Client: The target is a SWIM zinc finger family protein from Escherichia coli, with this sequence: MIYEIFVKSSDGITYHQVTVKDYKGKLKIDCSCIAADFGNICKHRAAIITGKYGKLIDKDDVDYQEAINATNLIAERGIQAKYLELDNKLNELKKRFKNEEKSIKNRIKELIS

The starting minibinder is: QSLAESLAFLARVMAEIDRQLREMMGGGMSKKETAKILSVVLQNALKQEFPGDMERQEFLFALGAEILKRIFEEYEREAAQQ

Co-folded model of the target and the binder:
């Protein structure tokens, strides 16, 4: 089973294609965008995984129901819940890093002032 | 490859995209479907010309997207005058 969904970019004009492929219970979720091509997580896939489409997929788009079906499959397979858990962990790590970076920078400023 | 050479390449790609846009929309294709097709054309051209250069591809794609927006606006303005 394959879902193919065009997702609008933040520029409001261009699109990238998200694909969800189901091979014997194994899901592969890919995107045609440049970030995904280089192995980075992209907002296009995040929208399909979480079901938070926003302005990225209009409700009157022919792909809208396919997006819902893909999101439901991802949720049924437990991938949505695991994605959200890992995304939360990543966000907490970024916060800790940013706080430690800020603290060190302040100590440097105090040292040289 | 220099920034000037990269911009020249983008200009050639966008000239072809302008031509294809006018053909597709003049033939009755919707703006949304035209944008989907031309987004792929732009990305594939950048991927082929600048393989492995993510930063350059992203920079030029963003610039190409802005140009594409203006090409649509120009087409729509011309169509509204008829």
């Amino acid at each position: 089973m394959i879902y193919e969904i065009f997702v609008k970019s933040s520029d409001g004009i261009t699109y990238h294609q998200v694909t969800v492929k189901d091979y014997k219970g194994k899901l592969k979720i890919d995107c045609s965008c440049i970030a995904a091509d280089f192995g980075n997580i992209c907002k296009h896939r995040a929208a399909i995984i979480t079901g938070k489409y926003g302005k990225l997929i209009d409700k009157d788009d022919v792909d809208y129901q396919e997006a819902i079906n893909a999101t439901n499959l991802i949720a049924e397979r437990g991938i949505q819940a695991k994605y959200l858990e890992l995304d939360n962990k990543l966000n907490e790590l970024k916060k800790r890093f940013k706080n430690e970076e800020k603290s060190i920078k302040n100590r440097i400023k105090e040292l040289i002032s | 490859q220099s920034l000037a050479e990269s911009l020249a390449f983008l200009a050639r790609v966008m000239a072809e995209i302008d031509r294809q846009l006018r053909e597709m929309m003049g033939g009755g294709m919707s703006k949304k479907e035209t944008a989907k097709i031309l987004s792929v054309v732009l990305q594939n051209a950048l991927k082929q010309e600048f393989p492995g250069d993510m930063e350059r591809q992203e920079f030029l794609f963003a610039l190409g997207a802005e140009i594409l927006k203006r090409i649509f606006e120009e087409y729509e303005r011309e169509a509204a005058q008829q």

Consultant: The structures and binding effects I describe all come from prediction, so treat them as plausible estimates rather than measurements.

Client: What does K31R do?

Consultant: It leaves predicted binding about the same. The binder's Lys31, in helix 2, only grazes the target's Ile13, and arginine finds no lasting partner. The position seems peripheral, and the starting design remains the parent sequence.

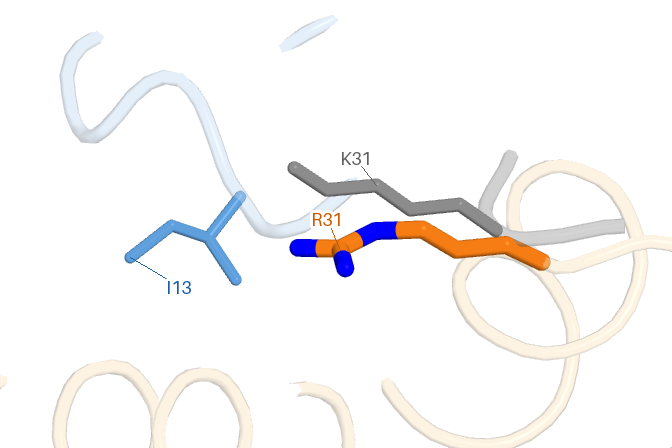
K31R beside the target's Ile13, with the old side chain in gray, the new one in orange and target residues in blue. Each close-up shows one of several predicted models, with close polar atoms joined by dashes; the text counts only contacts that most of the models share.

Client: How about K47H?

Consultant: This variant performs on a par with the parent sequence in silico. Lys47, also in helix 2, forms a salt bridge with the target's Asp37, and histidine makes a hydrogen bond there instead. A full positive charge appears unnecessary. The substitution is not kept.

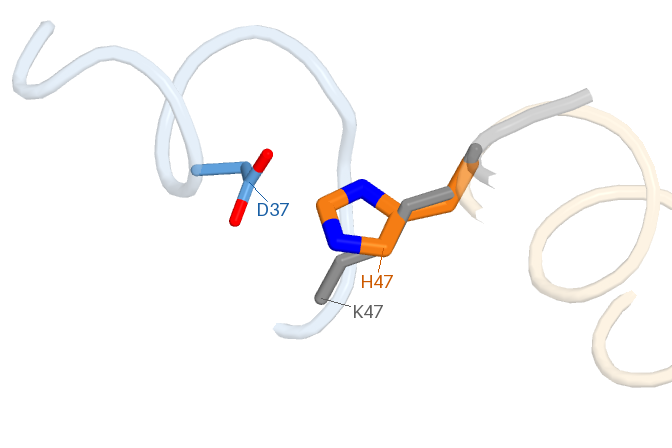
K47H with the target's Asp37.

Client: And K47Q at the same position?

Consultant: Predicted binding is again essentially unchanged. Glutamine merely brushes the target's Ser32 and Asp37, so even giving up the salt bridge costs little. Exposed ion pairs often contribute modestly because water competes for both partners, which may apply here. Lys47 stays.

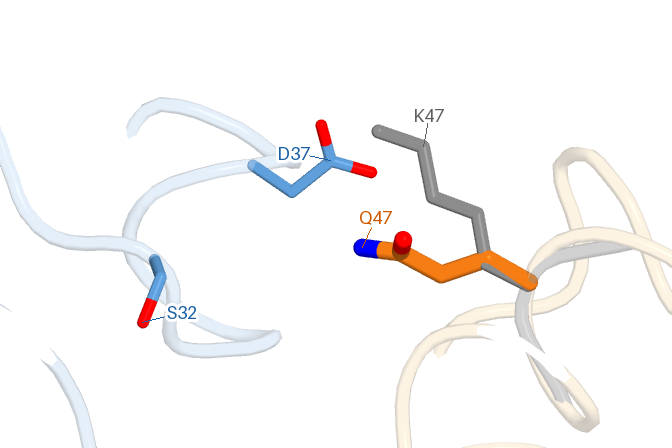
K47Q with the target's Ser32 and Asp37.

Client: What happens with K32H, S39M, Q57S and E58M together?

Consultant: The variant is predicted to bind far worse, and it is dropped. No reliable bound arrangement emerges, so I can only describe what is replaced. The binder's Lys32 lies against the target's Tyr15 and forms salt bridges with Asp58, Asp60 and Asp61 in an acidic loop. The binder's Ser39 nestles against the target's Thr14 and Tyr15, hydrogen bonding to the latter's backbone. In helix 3, Gln57 and Glu58 both touch the target's Ile34.

Mostly uncharged histidine may serve the acidic loop poorly, and methionine cannot reproduce serine's hydrogen bond, but neither can be singled out.

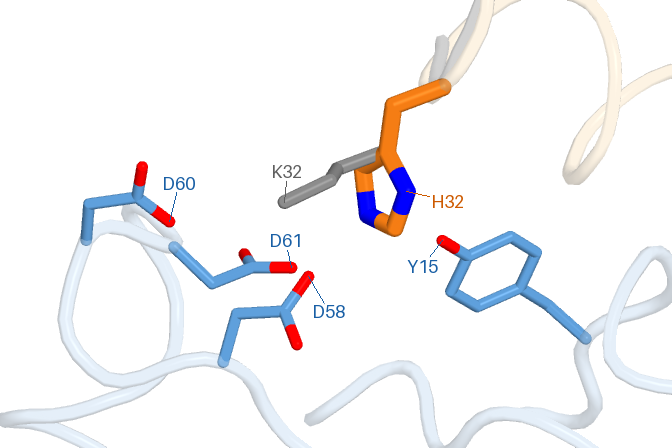
K32H, with the variant laid onto the earlier design's pose, near the target's Tyr15, Asp58, Asp60 and Asp61.

Client: What about D53S, M54F, L68A and F72L?

Consultant: That combination underperforms in silico and is set aside. The binder's loop residue 53 barely reaches the target's Phe38 as either aspartate or serine. Met54, in helix 3, rests on the target's Ala35 and Phe38, while phenylalanine shifts to Ile34 and Phe38.

Farther along that helix, Leu68 and Phe72 both cover the target's Ile13, and their smaller replacements lose hold of it. The binder's Lys47 also loses its salt bridge, and Glu58 leaves the target's Ile34. Thinner hydrophobic coverage could explain the decline, though the substitutions are not separated.

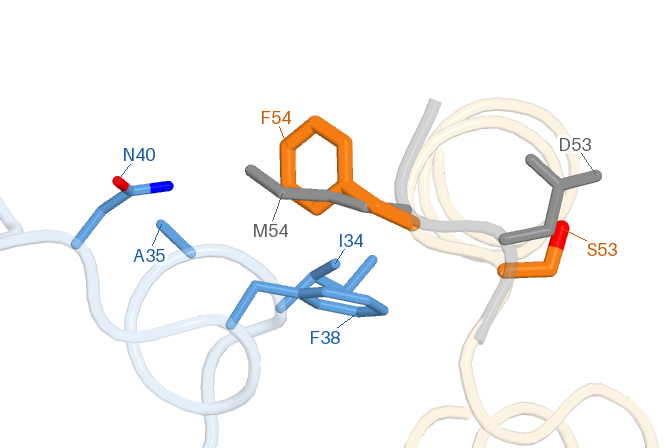
M54F and D53S with the target's Ile34, Ala35, Phe38 and Asn40.

Client: How does a variant with K36E, S39A, E58N and A65N fare?

Consultant: It is predicted to bind much more weakly, with no dependable placement on the target, so the parent sequence stands. The binder's Lys36, in helix 2, normally lies along the target's Phe6 and Tyr15 and pairs its charge with Asp61 and Asp63. Glutamate would bring a negative charge to those acids.

Alanine at 39 also removes the hydroxyl that can bond to the target's backbone, while the asparagines replace binder residues touching the target's Ile34 and Asp11. Charge repulsion is a reasonable suspect among several.

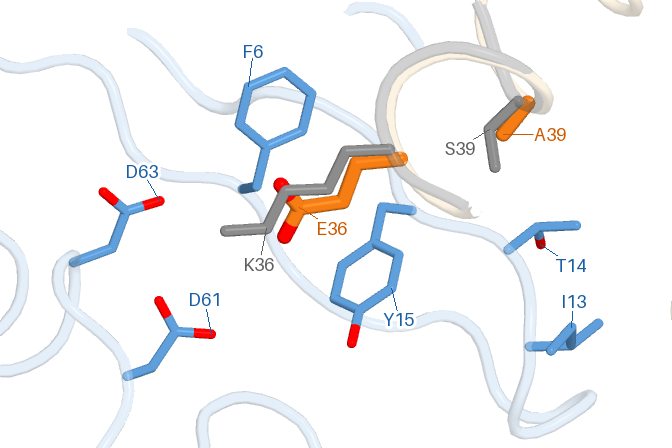
K36E and S39A, with the variant laid onto the earlier design's pose, near the target's Phe6, Thr14, Tyr15, Asp61 and Asp63.

Client: What does K36N do alone?

Consultant: It is predicted to diminish binding sharply. This substitution by itself leaves the complex without a trustworthy arrangement. Asparagine is short and neutral, so it presumably supplies neither lysine's hydrocarbon stretch against the target's aromatic rings nor its charge beside Asp61 and Asp63. Lys36 is retained.

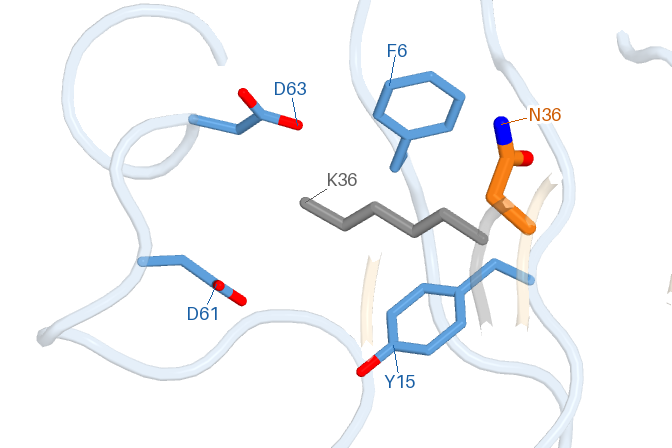
K36N with the target's Phe6, Tyr15, Asp61 and Asp63.

Client: And K47N, G52I, M54T and F61V?

Consultant: This variant falls far below the parent sequence in silico and is discarded. Asn47 loses the link to the target's Asp37, and isoleucine at the binder's loop position 52 gains no stable contact. Thr54 only skims the target's Ile34 and Phe38. The binder's Phe61 spans the target's Thr14, His16 and Ile34, whereas valine holds none of them.

Since K47Q gives up the same salt bridge harmlessly, I suspect the lost packing at 54 and 61, although replacing a flexible loop glycine could also matter.

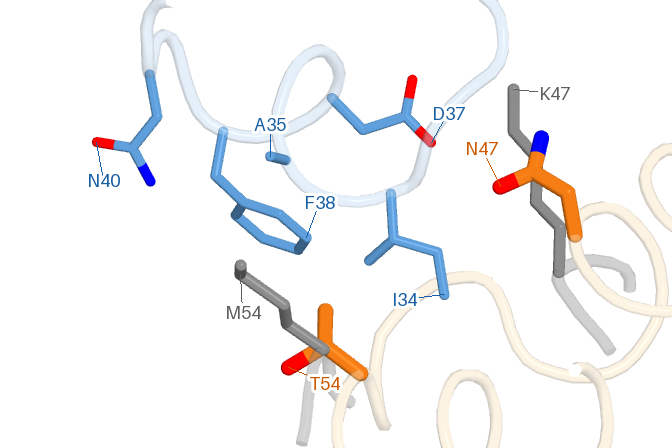
M54T and K47N with the target's Ile34, Ala35, Asp37, Phe38 and Asn40.

Client: What comes of K47R, Q57R, A65V and F72P?

Consultant: Together they make no appreciable difference to predicted binding. Arg47 preserves the salt bridge to the target's Asp37 and bonds to the backbone of Ser32. Arg57 trades the target's Ile34 for Asp37 and Phe38, and Val65 touches the target's Thr14 as well as Asp11.

Proline, usually disruptive in a helix, loses Phe72's contact with the target's Ile13. Gains may offset losses, or that contact may be dispensable. None of these substitutions is carried forward.

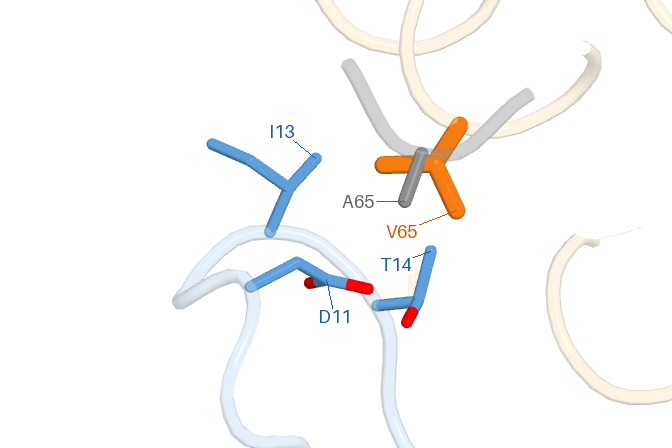
A65V with the target's Asp11, Ile13 and Thr14.

Client: What about K32R?

Consultant: It is predicted to bind better. Arginine keeps lysine's contact with the target's Tyr15 and its salt bridges to Asp58, Asp60 and Asp61, and now also lies snugly against Asp60 and Asp61. Its broad, flat guanidinium group probably fits this cluster of acids more fully than lysine's compact tip. This variant becomes the parent sequence.

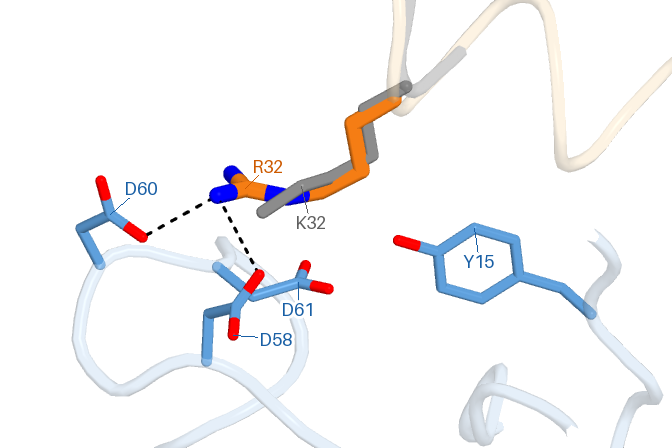
K32R with the target's Tyr15, Asp58, Asp60 and Asp61.

Client: How do R32K, Q57F, E58I and L68V compare with that?

Consultant: They are predicted to diminish binding greatly. Returning to lysine keeps the salt bridges but surrenders arginine's closer fit. Phe57 and Ile58 still touch the target's Ile34, but the binder's Phe61 no longer does, and Val68 scarcely reaches the target's Ile13.

The reversal at 32 probably explains part of the drop, and the contacts do not settle the rest. The K32R design remains the parent sequence.

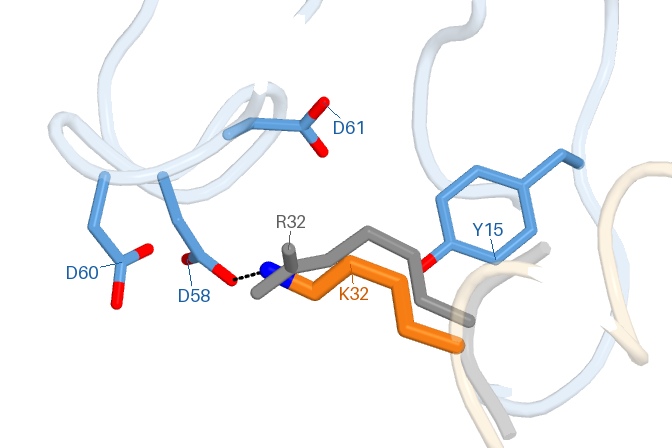
R32K with the target's Tyr15, Asp58, Asp60 and Asp61.

Client: What is the effect of K69Q?

Consultant: The variant is predicted to bind about as well as the parent sequence. Lys69, in helix 3, lightly touches the target's Ile13, and glutamine settles against it more firmly. That added contact brings no clear benefit alone, so Lys69 stays.

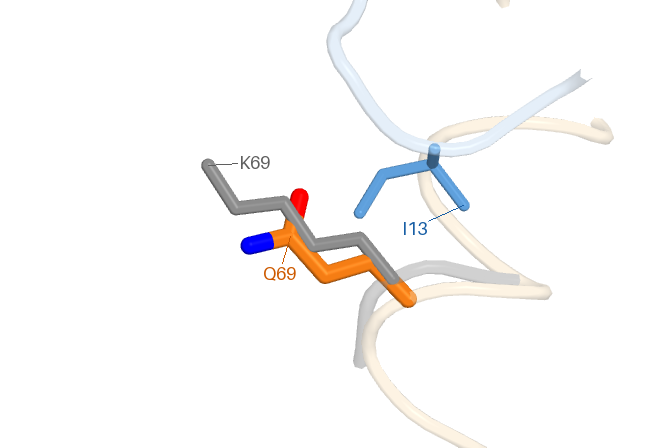
K69Q with the target's Ile13.

Client: And E74R?

Consultant: In silico, it is a tie. Neither glutamate nor arginine at this helix 3 position maintains contact with the target. Adding positive charge away from the interface seems to achieve little, and the substitution is not adopted.

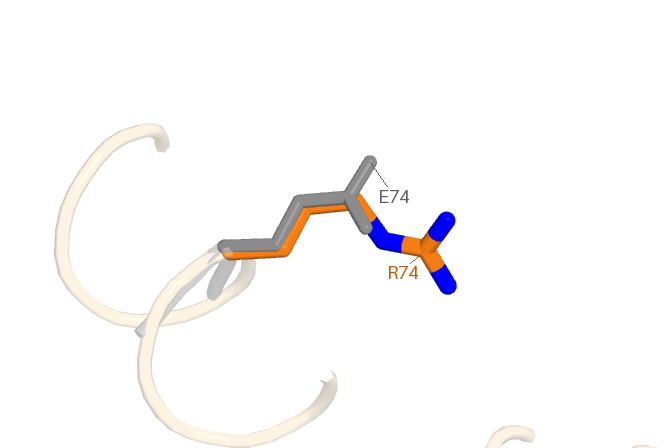
E74R, with no target residue close enough to be drawn.

Client: How does K36H fare?

Consultant: It is predicted to bind far more weakly. Histidine still contacts the target's Phe6 and Tyr15, but the salt bridges from this position to Asp61 and Asp63 disappear. The binder's Arg32 picks up the target's Asp63 while letting go of Asp58 and Asp60.

Along with K36N, this suggests that position 36 needs a positive charge with enough reach, and that touching the rings is insufficient. Lys36 stays.

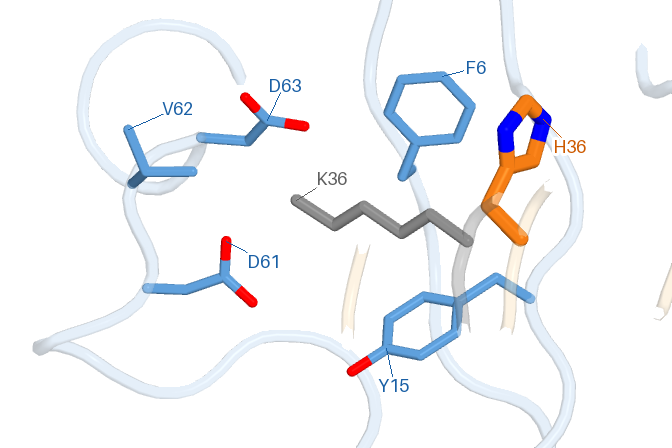
K36H with the target's Phe6, Tyr15, Asp61, Val62 and Asp63.

Client: What about K36E, Q43W, E58L and F72M?

Consultant: This set underperforms badly in silico, yields no convincing complex and is dropped. Glutamate again faces the target's acids. Bulky tryptophan displaces the binder's Gln43, which hydrogen bonds to the target's His16 and the backbone of Ser32. The other substitutions alter binder residues touching the target's Ile34 and Ile13. Losing Lys36 could be sufficient, so little can be concluded about the rest.

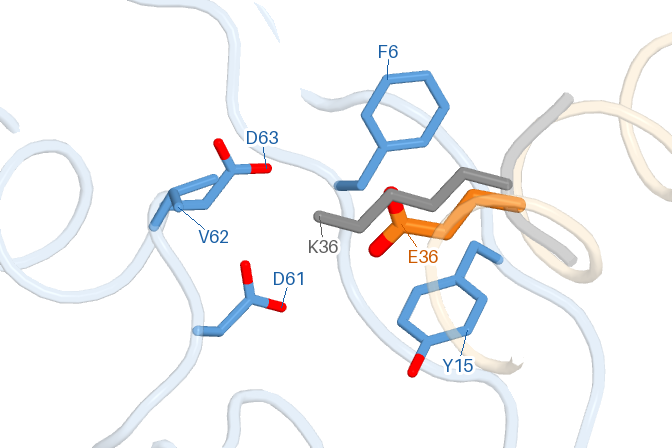
K36E, with the variant laid onto the earlier design's pose, near the target's Phe6, Tyr15, Asp61 and Asp63.

Client: What does R32Y do?

Consultant: Predicted binding is much worse. Tyrosine touches the target's Tyr15 and hydrogen bonds to Asp61, but it cannot form arginine's salt bridges. The binder's Lys36 also loses the target's Asp63, and Val40 comes away from the target's Phe6. A neutral ring appears to be a poor stand-in for a positive charge here, so Arg32 is kept.

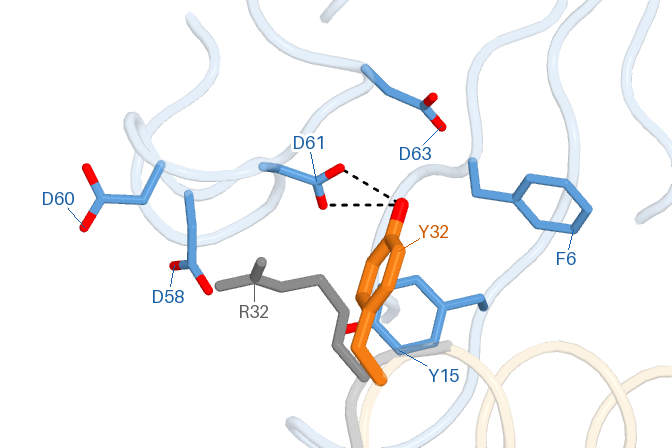
R32Y with the target's Phe6, Tyr15, Asp58, Asp60, Asp61 and Asp63.

Client: And E33R, M54R, Q57L and K69Q?

Consultant: The combination is predicted to boost binding, and it becomes the parent sequence. The binder's Glu33 sits close to the target's like-charged Asp61. Arginine makes no persistent contact but presumably relieves that repulsion. Arg54 and Leu57 each lie against the target's Ile34 and Phe38, where Met54 touches just Phe38 and Gln57 just Ile34 in the K32R design. Gln69 again meets the target's Ile13.

The binder's Gln43 gains a hydrogen bond to the backbone of the target's Tyr15, while Arg32 loses some packing. K69Q is neutral alone, so reduced repulsion and fuller hydrophobic coverage are plausible explanations, but no single substitution can take the credit.

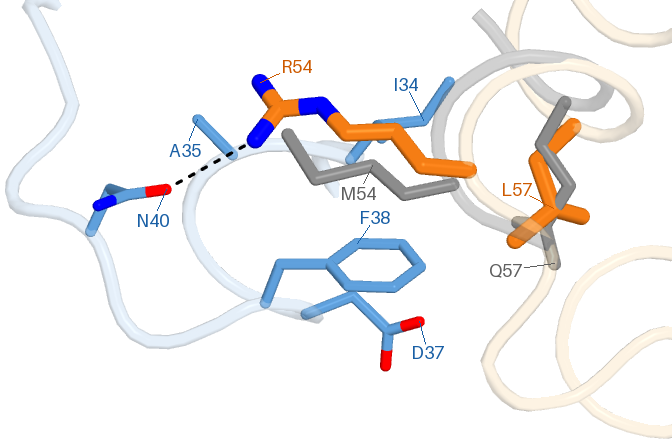
M54R and Q57L with the target's Ile34, Ala35, Asp37, Phe38 and Asn40.

Client: Which design is best overall?

Consultant: The one carrying K32R, E33R, M54R, Q57L and K69Q, which is predicted to bind far better than the starting design, with a confidently modelled interface. Its sequence is: QSLAESLAFLARVMAEIDRQLREMMGGGMSKRRTAKILSVVLQNALKQEFPGDRERLEFLFALGAEILQRIFEEYEREAAQQ

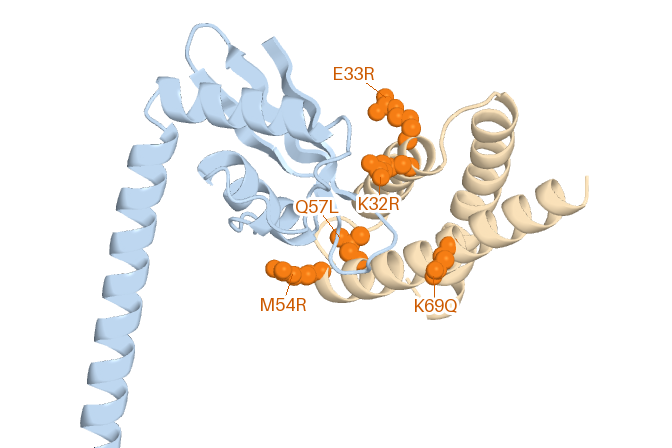
The whole final complex, with the target in pale blue, the binder in pale orange and the side chains that differ from the start as orange spheres.

Client: So what does this target want from a binder?

Consultant: The predictions most clearly favor long, positive side chains on helix 2 facing the target's acidic patch. Arginine at 32 pairs with the target's Asp60 and Asp61, while lysine at 36 reaches Asp61 and Asp63 across Phe6 and Tyr15. The best design also keeps small Ser39 and polar Gln43, which hydrogen bond to the target's Tyr15 backbone, with Gln43 reaching His16 and Ser32 too. Neither is varied alone.

On helix 3, the predictions favor covering the target's Ile34 and Phe38 with side chains offering ample hydrocarbon, such as Arg54, Leu57 and Phe61, though this evidence comes from combined substitutions. Binder positions 31, 47, 69 and 74 tolerate the single changes tried.

They argue against neutral or acidic residues at 32 and 36 and, more tentatively, against an acid at 33 or shrinking the side chains at 54 and 61.